# Shaping a minibinder against a PemK/MazF family toxin

The target was a PemK/MazF family toxin from a type II toxin-antitoxin system. Its binding site combined aromatic loop residues, neighbouring strands and a leucine-rich helix near the C-terminus.

Target sequence: MPMRWRPTLLRERKMYKAGDIYLTKFHPSYGDELKKFRPCVVLFDQIDSRFVTIVPLTSQAKIHYPTAEFILKPTSTNNLEKSSLLLCWYLQSFDKKRLQKKLGELDKSDLLKLRSSLKQLLI

Starting binder, 79 residues: MVERLRRDFEKAKAKKDPPKKKVALGITHLNALLLSYKLEQAEDTPEVRKALKEAKALAKEVGKYLNAFQQEQMRKNNQ

Predicted starting complex, target first:
């Protein structure tokens, strides 16, 4: 059997799949725009790094940027308890240690919407 | 190289569309963090030490700008 690394080293090298939904620990920011713990969708993971890039979910219903925000409805795949607003533009890069519990995954159609929104925002 | 990332930061700050600006700043921040991470693992030379200091400083500067931009956007959205 190959030698196994300690759990901490394995966690730091863990790969996260685009569309994964994790409960994520935020540092308090001045003004507290986002809650300390929030569901976040993984955008992409940089292989062989300790960083992951995410976008957050919010329970607020008001859309300010219609091409950069959309509603996610609960499904058996995403395991959301209630409809949530995905902030496709609120991209942040965090240390992987901030990702706590995997909650679920975006349905394929919602992942395609997220990728489409990001593509337009990168133009 | 840190110079290219500083140019990217200036380009991102110049964007007028708030969601596009936030995404560009986020990508620049990520790239500065990744450069710092790679330099920390490189051979320890005076050149690498200087570049690492500059990359870390840039990452901190972009992060501070991002935080301020996010606070201002939340203020405007609540008006």
């Amino acid at each position: 059997m190959p030698m196994r690394w300690r759990p901490t080293l394995l966690r730091e090298r863990k790969m996260y799949k685009a569309g994964d939904i994790y409960l994520t620990k935020f540092h308090p920011s001045y003004g507290d725009e986002l809650k300390k713990f929030r569901p976040c969708v993984v955008l992409f993971d940089q292989i062989d790094s300790r960083f992951v890039t995410i976008v957050p979910l919010t329970s607020q219903a008001k859309i300010h940027y219609p091409t950069a925000e959309f509603i996610l409805k609960p499904t058996s795949t995403n395991n959301l308890e209630k409809s949530s607003l995905l902030l496709c533009w609120y991209l942040q890069s965090f240390d992987k240690k901030r990702l706590q519990k995997k909650l679920g995954e975006l349905d394929k159609s919602d992942l395609l919407k997220l990728r489409s929104s990001l593509k337009q925002l990168l133009i | 190289m840190v110079e290219r990332l500083r140019r990217d930061f200036e380009k991102a700050k110049a964007k007028k569309d708030p969601p596009k600006k936030k995404v560009a700043l986020g990508i620049t921040h990520l790239n500065a963090l990744l450069l710092s991470y790679k330099l920390e693992q490189a051979e320890d030379t005076p050149e690498v030490r200087k570049a690492l200091k500059e990359a870390k400083a840039l990452a901190k500067e972009v992060g501070k700008y991002l935080n301020a931009f996010q606070q201002e956007q939340m203020r405007k959205n609540n008006q």

All structures and binding effects described here came from computational prediction, and none from experiment. Mutations always refer to the binder, and each design was built from and compared with the best design so far.

## The helix 2 face and the end of helix 3

The first design combined p.Ile27Trp and p.Leu33Ile in helix 2. Binder Ile27 had grazed target Phe44, Leu91 and Leu122, while binder Leu33 rested on target Phe51. Predicted affinity decreased sharply, and no reliable binding pose emerged. Tryptophan may have been too bulky, though this pair could not separate the effects.

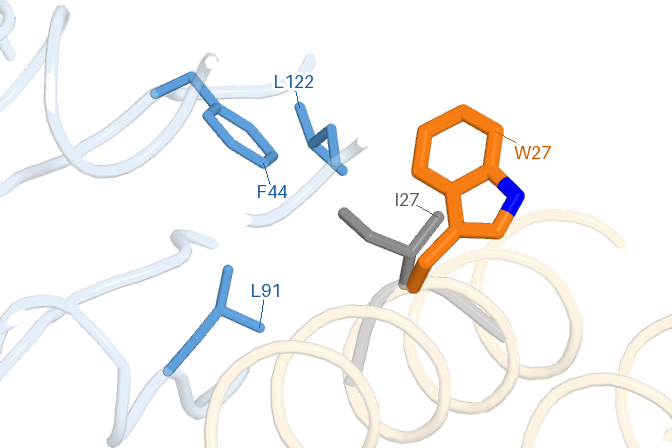
Mutation p.Ile27Trp overlaid on the earlier pose near target Phe44, Leu91 and Leu122, with the old side chain gray, the new orange and target residues blue. Each close-up shows one of several predicted models, with close polar atoms joined by dashes; only those that persist from model to model count as bonds in the text.

In helix 3, p.Gln71Lys and p.Asn77Leu replaced a glutamine lying against target Tyr30 and an asparagine with a backbone hydrogen bond to target His64. The pair was predicted to strengthen binding and was carried forward. Binder Lys71 formed a salt bridge with target Asp32, while binder Leu77 kept the backbone bond and reached target Tyr65. Either addition could have helped.

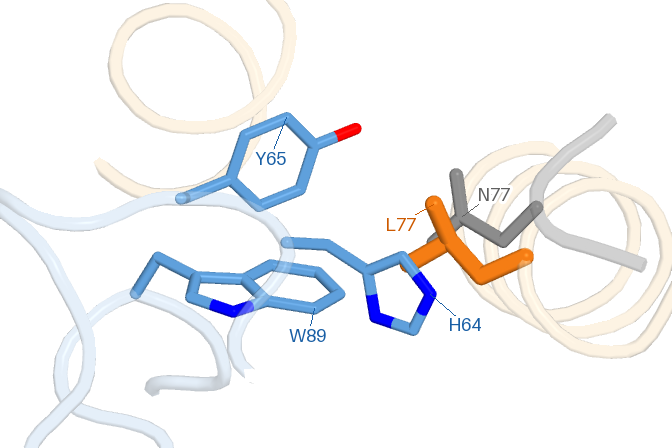
Mutation p.Asn77Leu beside target His64, Tyr65 and Trp89.

## The start of helix 2 and target Trp89

Next came p.Pro19Met and p.Leu34Thr. Binder Pro19 had nestled against target Tyr65, Ala68 and Trp89, and binder Leu34 against target Gln46. The result was a predicted loss. Methionine missed target Ala68, threonine found no stable partner, and binder Gln73 lost its hydrogen bond to target Tyr65, suggesting a disturbed fit.

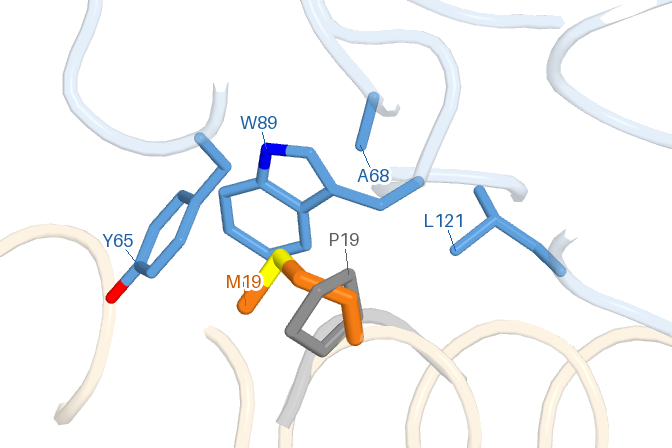
Mutation p.Pro19Met among target Tyr65, Ala68, Trp89 and Leu121.

Another design paired p.Pro19Leu, at the same aromatic patch, with p.Ile27Gln, where isoleucine now touched target Leu91. Predicted affinity fell steeply, leaving no trustworthy pose. Losing proline's rigidity or placing a polar amide by a hydrophobic surface could each have been costly.

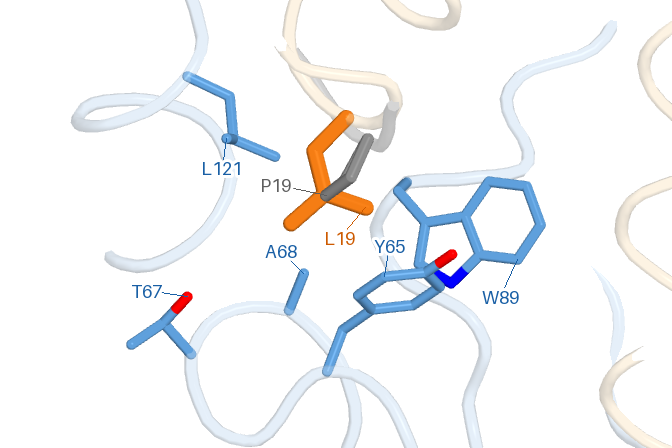
Mutation p.Pro19Leu near target Tyr65, Ala68 and Trp89.

On its own, p.Pro19Trp exchanged the small ring against target Tyr65, Ala68 and Trp89 for a much larger one. It was predicted to weaken binding greatly, and the binder could not be placed with confidence. Proline often suits the start of a helix, and its compact shape probably mattered here.

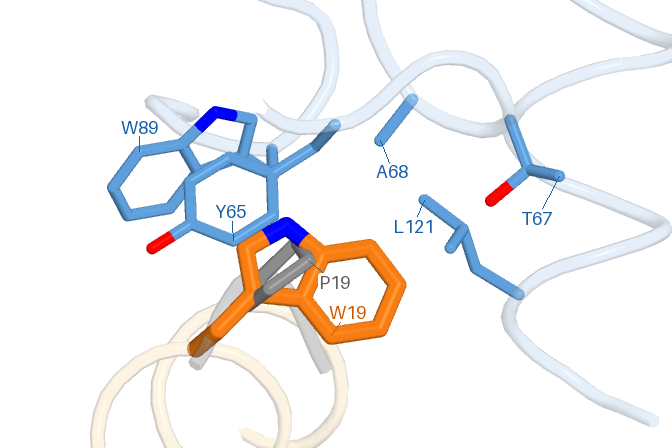
Mutation p.Pro19Trp with target Tyr65, Ala68 and Trp89.

The single mutation p.Lys22Met replaced a lysine that lay against target Trp89 and Tyr90 and hydrogen-bonded to the backbone of target Leu91. A large predicted gain made this the best design so far. Methionine touched only target Trp89, but binder Val23, Ile27 and Asn67 gained contacts with target Leu118, Phe44 and Gln92, respectively, while some others disappeared. Removing a charge from largely hydrophobic surroundings may have outweighed the lost hydrogen bond.

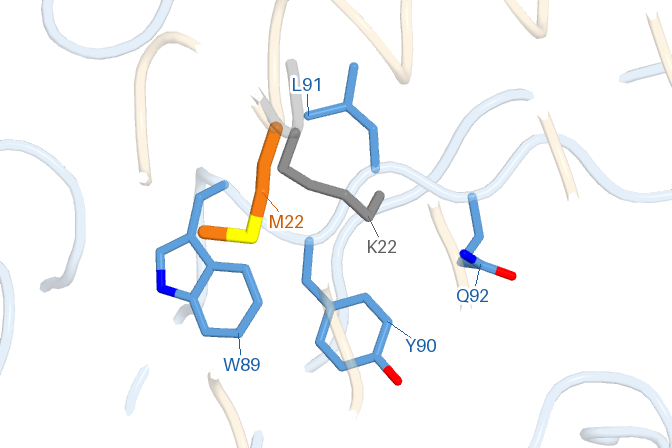
Mutation p.Lys22Met beside target Trp89, Tyr90 and Leu91.

## Around the aromatic loops and target Leu121

The mutations p.Lys20Val and p.Gln70Trp came together. Binder Lys20 had leaned on target Leu121, while binder Gln70 touched target Trp89 and Tyr90 and hydrogen-bonded to target Gln92 and the Leu91 backbone. Predicted affinity decreased. Valine added target Ile123 and tryptophan added target Glu33 and Leu34, but the glutamine's hydrogen bonds vanished, as did the bond from binder Asn67. Extra packing apparently could not replace that polar network.

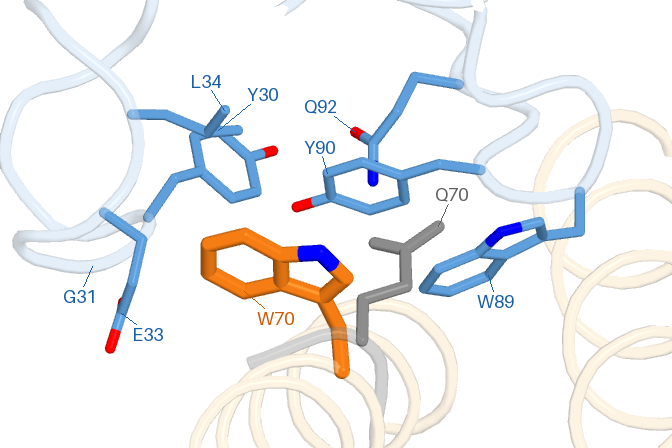
Mutation p.Gln70Trp among target Glu33, Leu34, Trp89, Tyr90 and Gln92.

With p.Leu34Ser, a binder leucine touching target Gln46 became small and polar. Predicted affinity was essentially unchanged. Serine only brushed target Ser49, so the original contact probably contributed little.

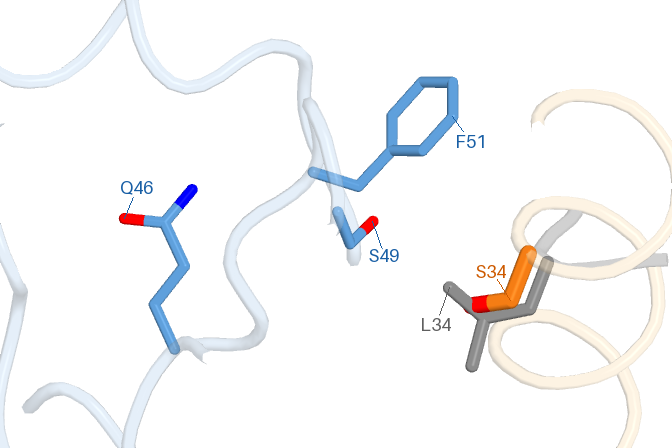
Mutation p.Leu34Ser near target Gln46, Ser49 and Phe51.

Adjacent prolines changed in p.Pro18Lys and p.Pro19Trp. Both had contacted target Tyr65, and the second also met target Leu121. This design was predicted to weaken binding. Lysine scarcely reached target Tyr65, while tryptophan lay against target Tyr65, Ala68 and Trp89. The binder kept a pose with tryptophan this time, but may have missed the prolines' rigidity.

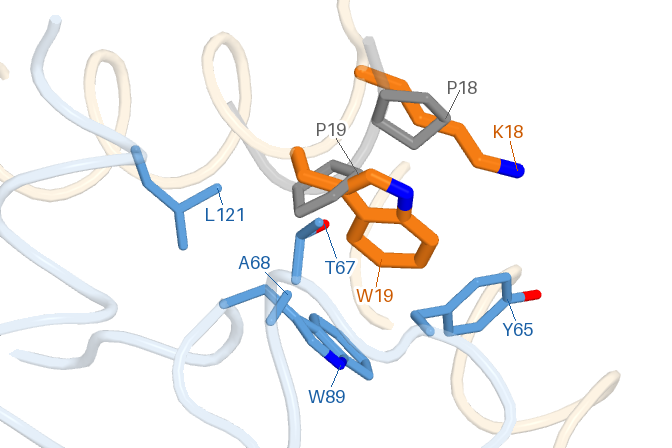
Mutations p.Pro18Lys and p.Pro19Trp beside target Tyr65, Ala68 and Trp89.

The next design joined p.Leu34Tyr, at the contact with target Gln46, to p.Asn67Thr, where asparagine touched target Tyr30 and hydrogen-bonded to target Gln92. Predicted binding stayed about level. Neither new residue held a consistent contact, suggesting that both old interactions were dispensable.

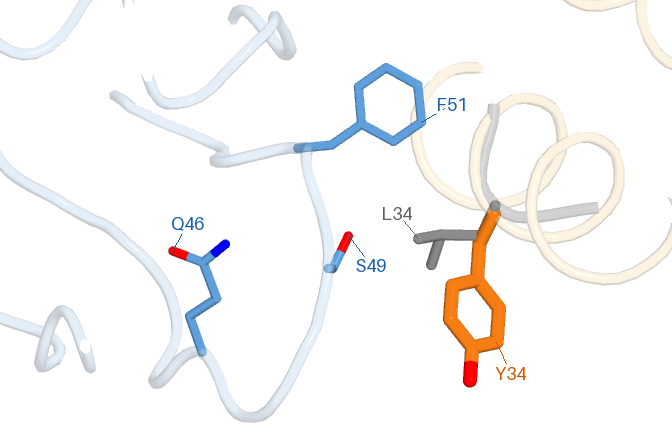
Mutation p.Leu34Tyr with target Gln46, Ser49 and Phe51.

A charge reversal, p.Lys20Asp, altered the residue resting on target Leu121. A predicted loss followed. Aspartate hardly reached that leucine, binder Asn67 and Gln70 lost their hydrogen bonds to target Gln92, and the glutamine also left target Trp89. Aspartate's shorter reach or negative charge may have unsettled the interface.

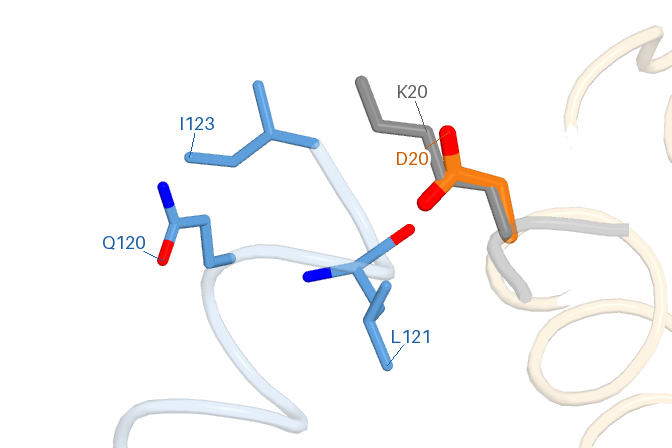
Mutation p.Lys20Asp near target Gln120, Leu121 and Ile123.

## Along helices 2 and 3

In p.Met22Ile with p.Tyr37Lys, the outgoing methionine had touched target Trp89, and the tyrosine had covered target Ser49, Arg50 and Phe51. Predicted affinity dropped markedly. Isoleucine still met target Trp89, but lysine merely skimmed target Asp48. Trading an aromatic ring for a positive charge near target Arg50 was a plausible cause, although isoleucine's branching could also have hurt.

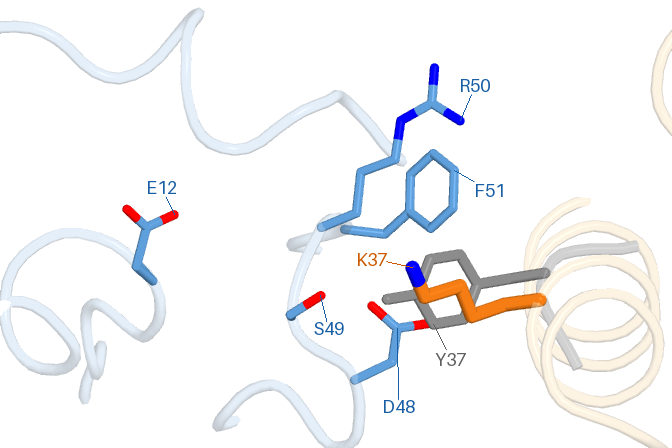
Mutation p.Tyr37Lys beside target Asp48, Ser49, Arg50 and Phe51.

The mutation p.Met22Ser, again at target Trp89, accompanied p.Leu77Asn, which restored the starting residue where leucine had touched target His64, Leu87 and Trp89. Predicted affinity increased, and both mutations were kept. Binder Ser22 retained the contact with target Trp89 and hydrogen-bonded to its backbone. Binder Asn77 made a backbone hydrogen bond to target His64, and binder Pro19 regained target Trp89. The added bonds may explain the gain, but neither mutation was isolated.

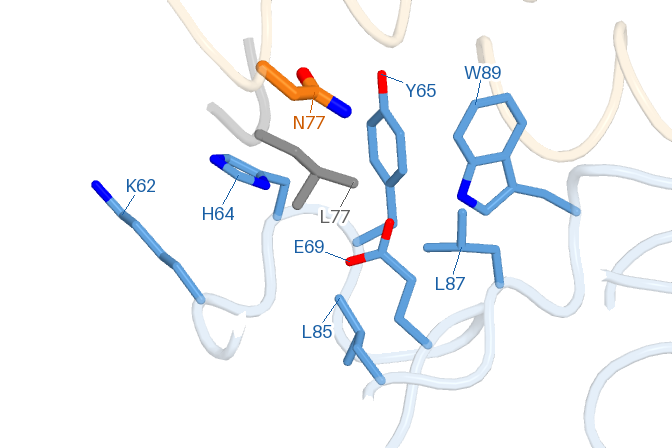
Mutation p.Leu77Asn among target His64, Tyr65, Leu87 and Trp89.

Marginal contacts changed with p.Ile27Met and p.Asn78His: isoleucine had grazed target Leu91 and Leu122, and asparagine target Gln60. There was no clear predicted gain or loss. Methionine settled against target Leu91 and histidine hydrogen-bonded to target Glu69, but binder Leu30 lost target Phe44, so the changes may have offset one another.

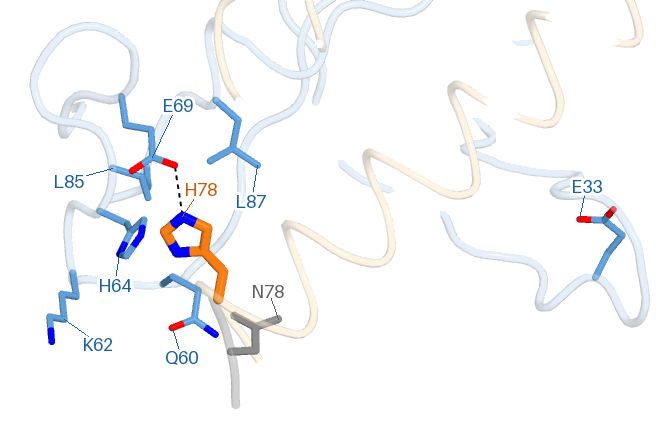
Mutation p.Asn78His near target Gln60, His64 and Glu69.

Aromatic rings entered through p.Pro19Phe and p.Asn67Phe. The proline had fitted against target Tyr65, Ala68, Trp89 and Leu121, and the asparagine had bonded to target Gln92. Binding was predicted to weaken. Binder Phe19 missed target Leu121, binder Phe67 lay on target Pro28 and Tyr30, and binder Pro18 and Gln73 lost interactions with target Tyr65. This again suggested a preference for proline, though the second mutation may have contributed.

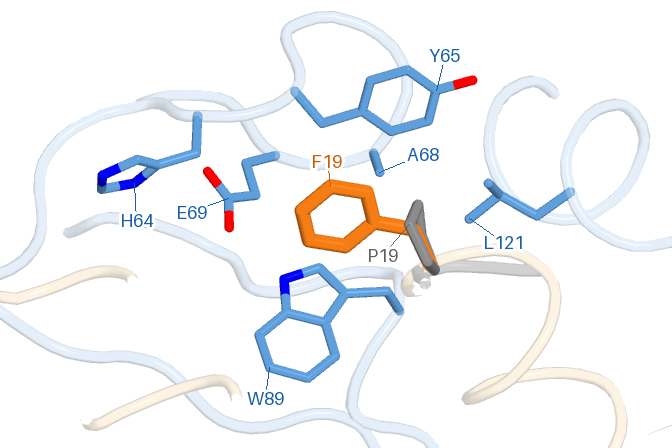
Mutation p.Pro19Phe with target Tyr65, Ala68, Trp89 and Leu121.

Tried alone, p.Leu33Ile reshaped the side chain resting on target Phe51. Predicted affinity held roughly steady. Isoleucine preserved that contact, although binder Leu30 lost target Phe44. This tolerance pointed to p.Ile27Trp as the likelier problem in the first design, albeit in a different sequence background.

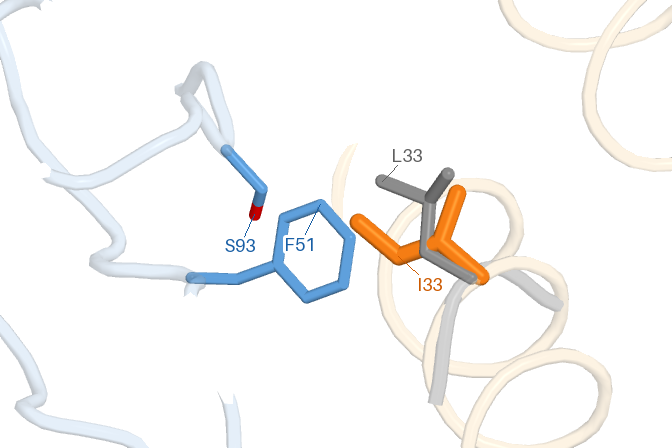
Mutation p.Leu33Ile beside target Phe51 and Ser93.

Together, p.Gln73Val and p.Asn77Ala removed amides from helix 3. The glutamine had hydrogen-bonded to target Tyr65 and touched target Trp89, while the asparagine engaged target His64 and Tyr65. Predicted binding changed little. Valine lay against target Tyr65 and Trp89, and alanine against target His64, so nonpolar contact seemed sufficient here.

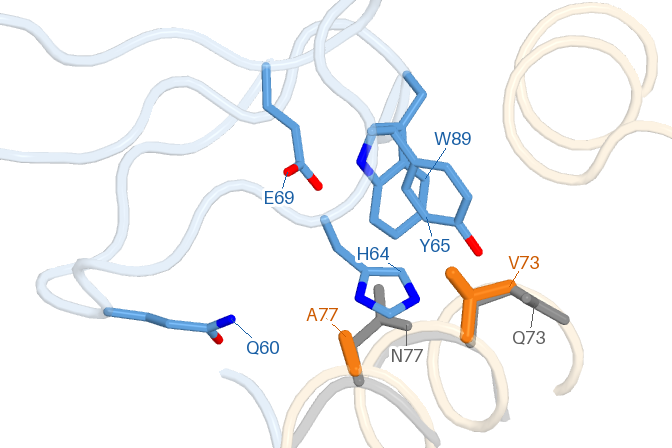
Mutations p.Gln73Val and p.Asn77Ala near target His64, Tyr65 and Trp89.

The pair p.Val23Ile and p.Leu34Ala altered a valine set among target Trp89, Leu121 and Leu122 and a leucine now only brushing target Ser49 and Phe51. Predicted affinity remained about the same. Isoleucine added target Leu91 and alanine had no lasting partner, while binder Leu30 lost target Ser93 and binder Tyr37 lost target Phe51. The packing was apparently redistributed without net benefit.

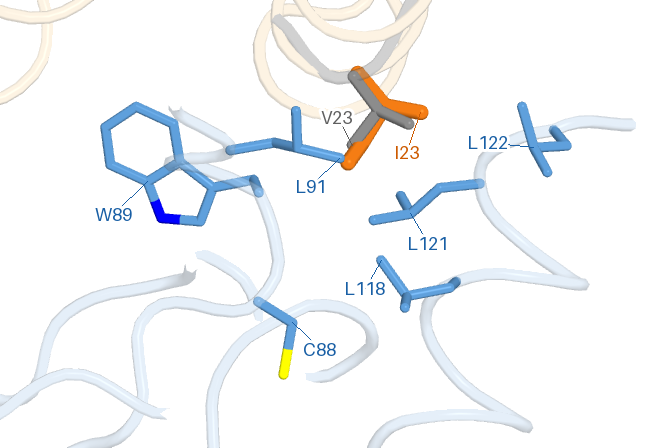
Mutation p.Val23Ile among target Trp89, Leu91, Leu121 and Leu122.

## The interface as a whole

The best design overall came from the p.Met22Ser and p.Leu77Asn step. It differed from the start only by p.Lys22Ser and p.Gln71Lys, yet showed a large predicted gain and a confidently modelled interface.

Final binder: MVERLRRDFEKAKAKKDPPKKSVALGITHLNALLLSYKLEQAEDTPEVRKALKEAKALAKEVGKYLNAFQKEQMRKNNQ

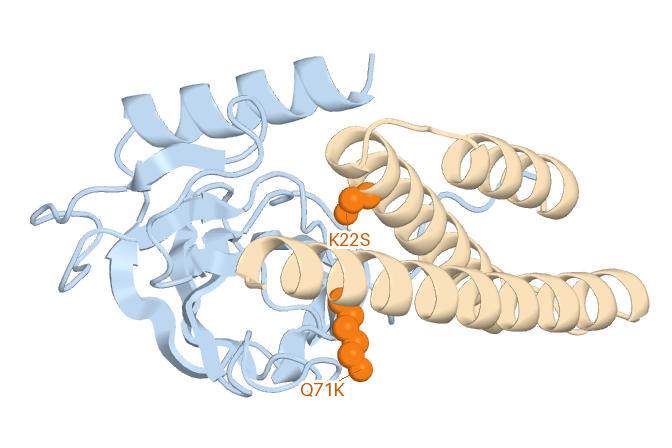
The final complex, with the target pale blue, the binder pale orange and side chains that differ from the start as orange spheres.

The predictions favored a binder that surrounded target Trp89 and its neighbours with compact side chains: prolines at binder positions 18 and 19, an uncharged serine or methionine at 22, and valine or isoleucine at 23. Binder Lys20 lay on target Leu121, and binder Gln70 supplied hydrogen bonds to target Leu91 and Gln92. Farther along, the predictions favored an aliphatic residue at binder position 33 and tyrosine at 37, both against target Phi51. Support for binder Pro18, Tyr37, Gln70 and Lys71 came only from paired mutations. Binder Leu30 and Met74 added packing and binder Glu40 formed a salt bridge with target Arg50, but none was varied.

Binder positions 34, 73, 77 and 78 appeared more forgiving, as did threonine at 67. The predictions argued against larger residues at binder position 19, aspartate at 20 and lysine at 22. Less certainly, they also disfavored tryptophan or glutamine at 27, lysine at 37 and tryptophan at 70.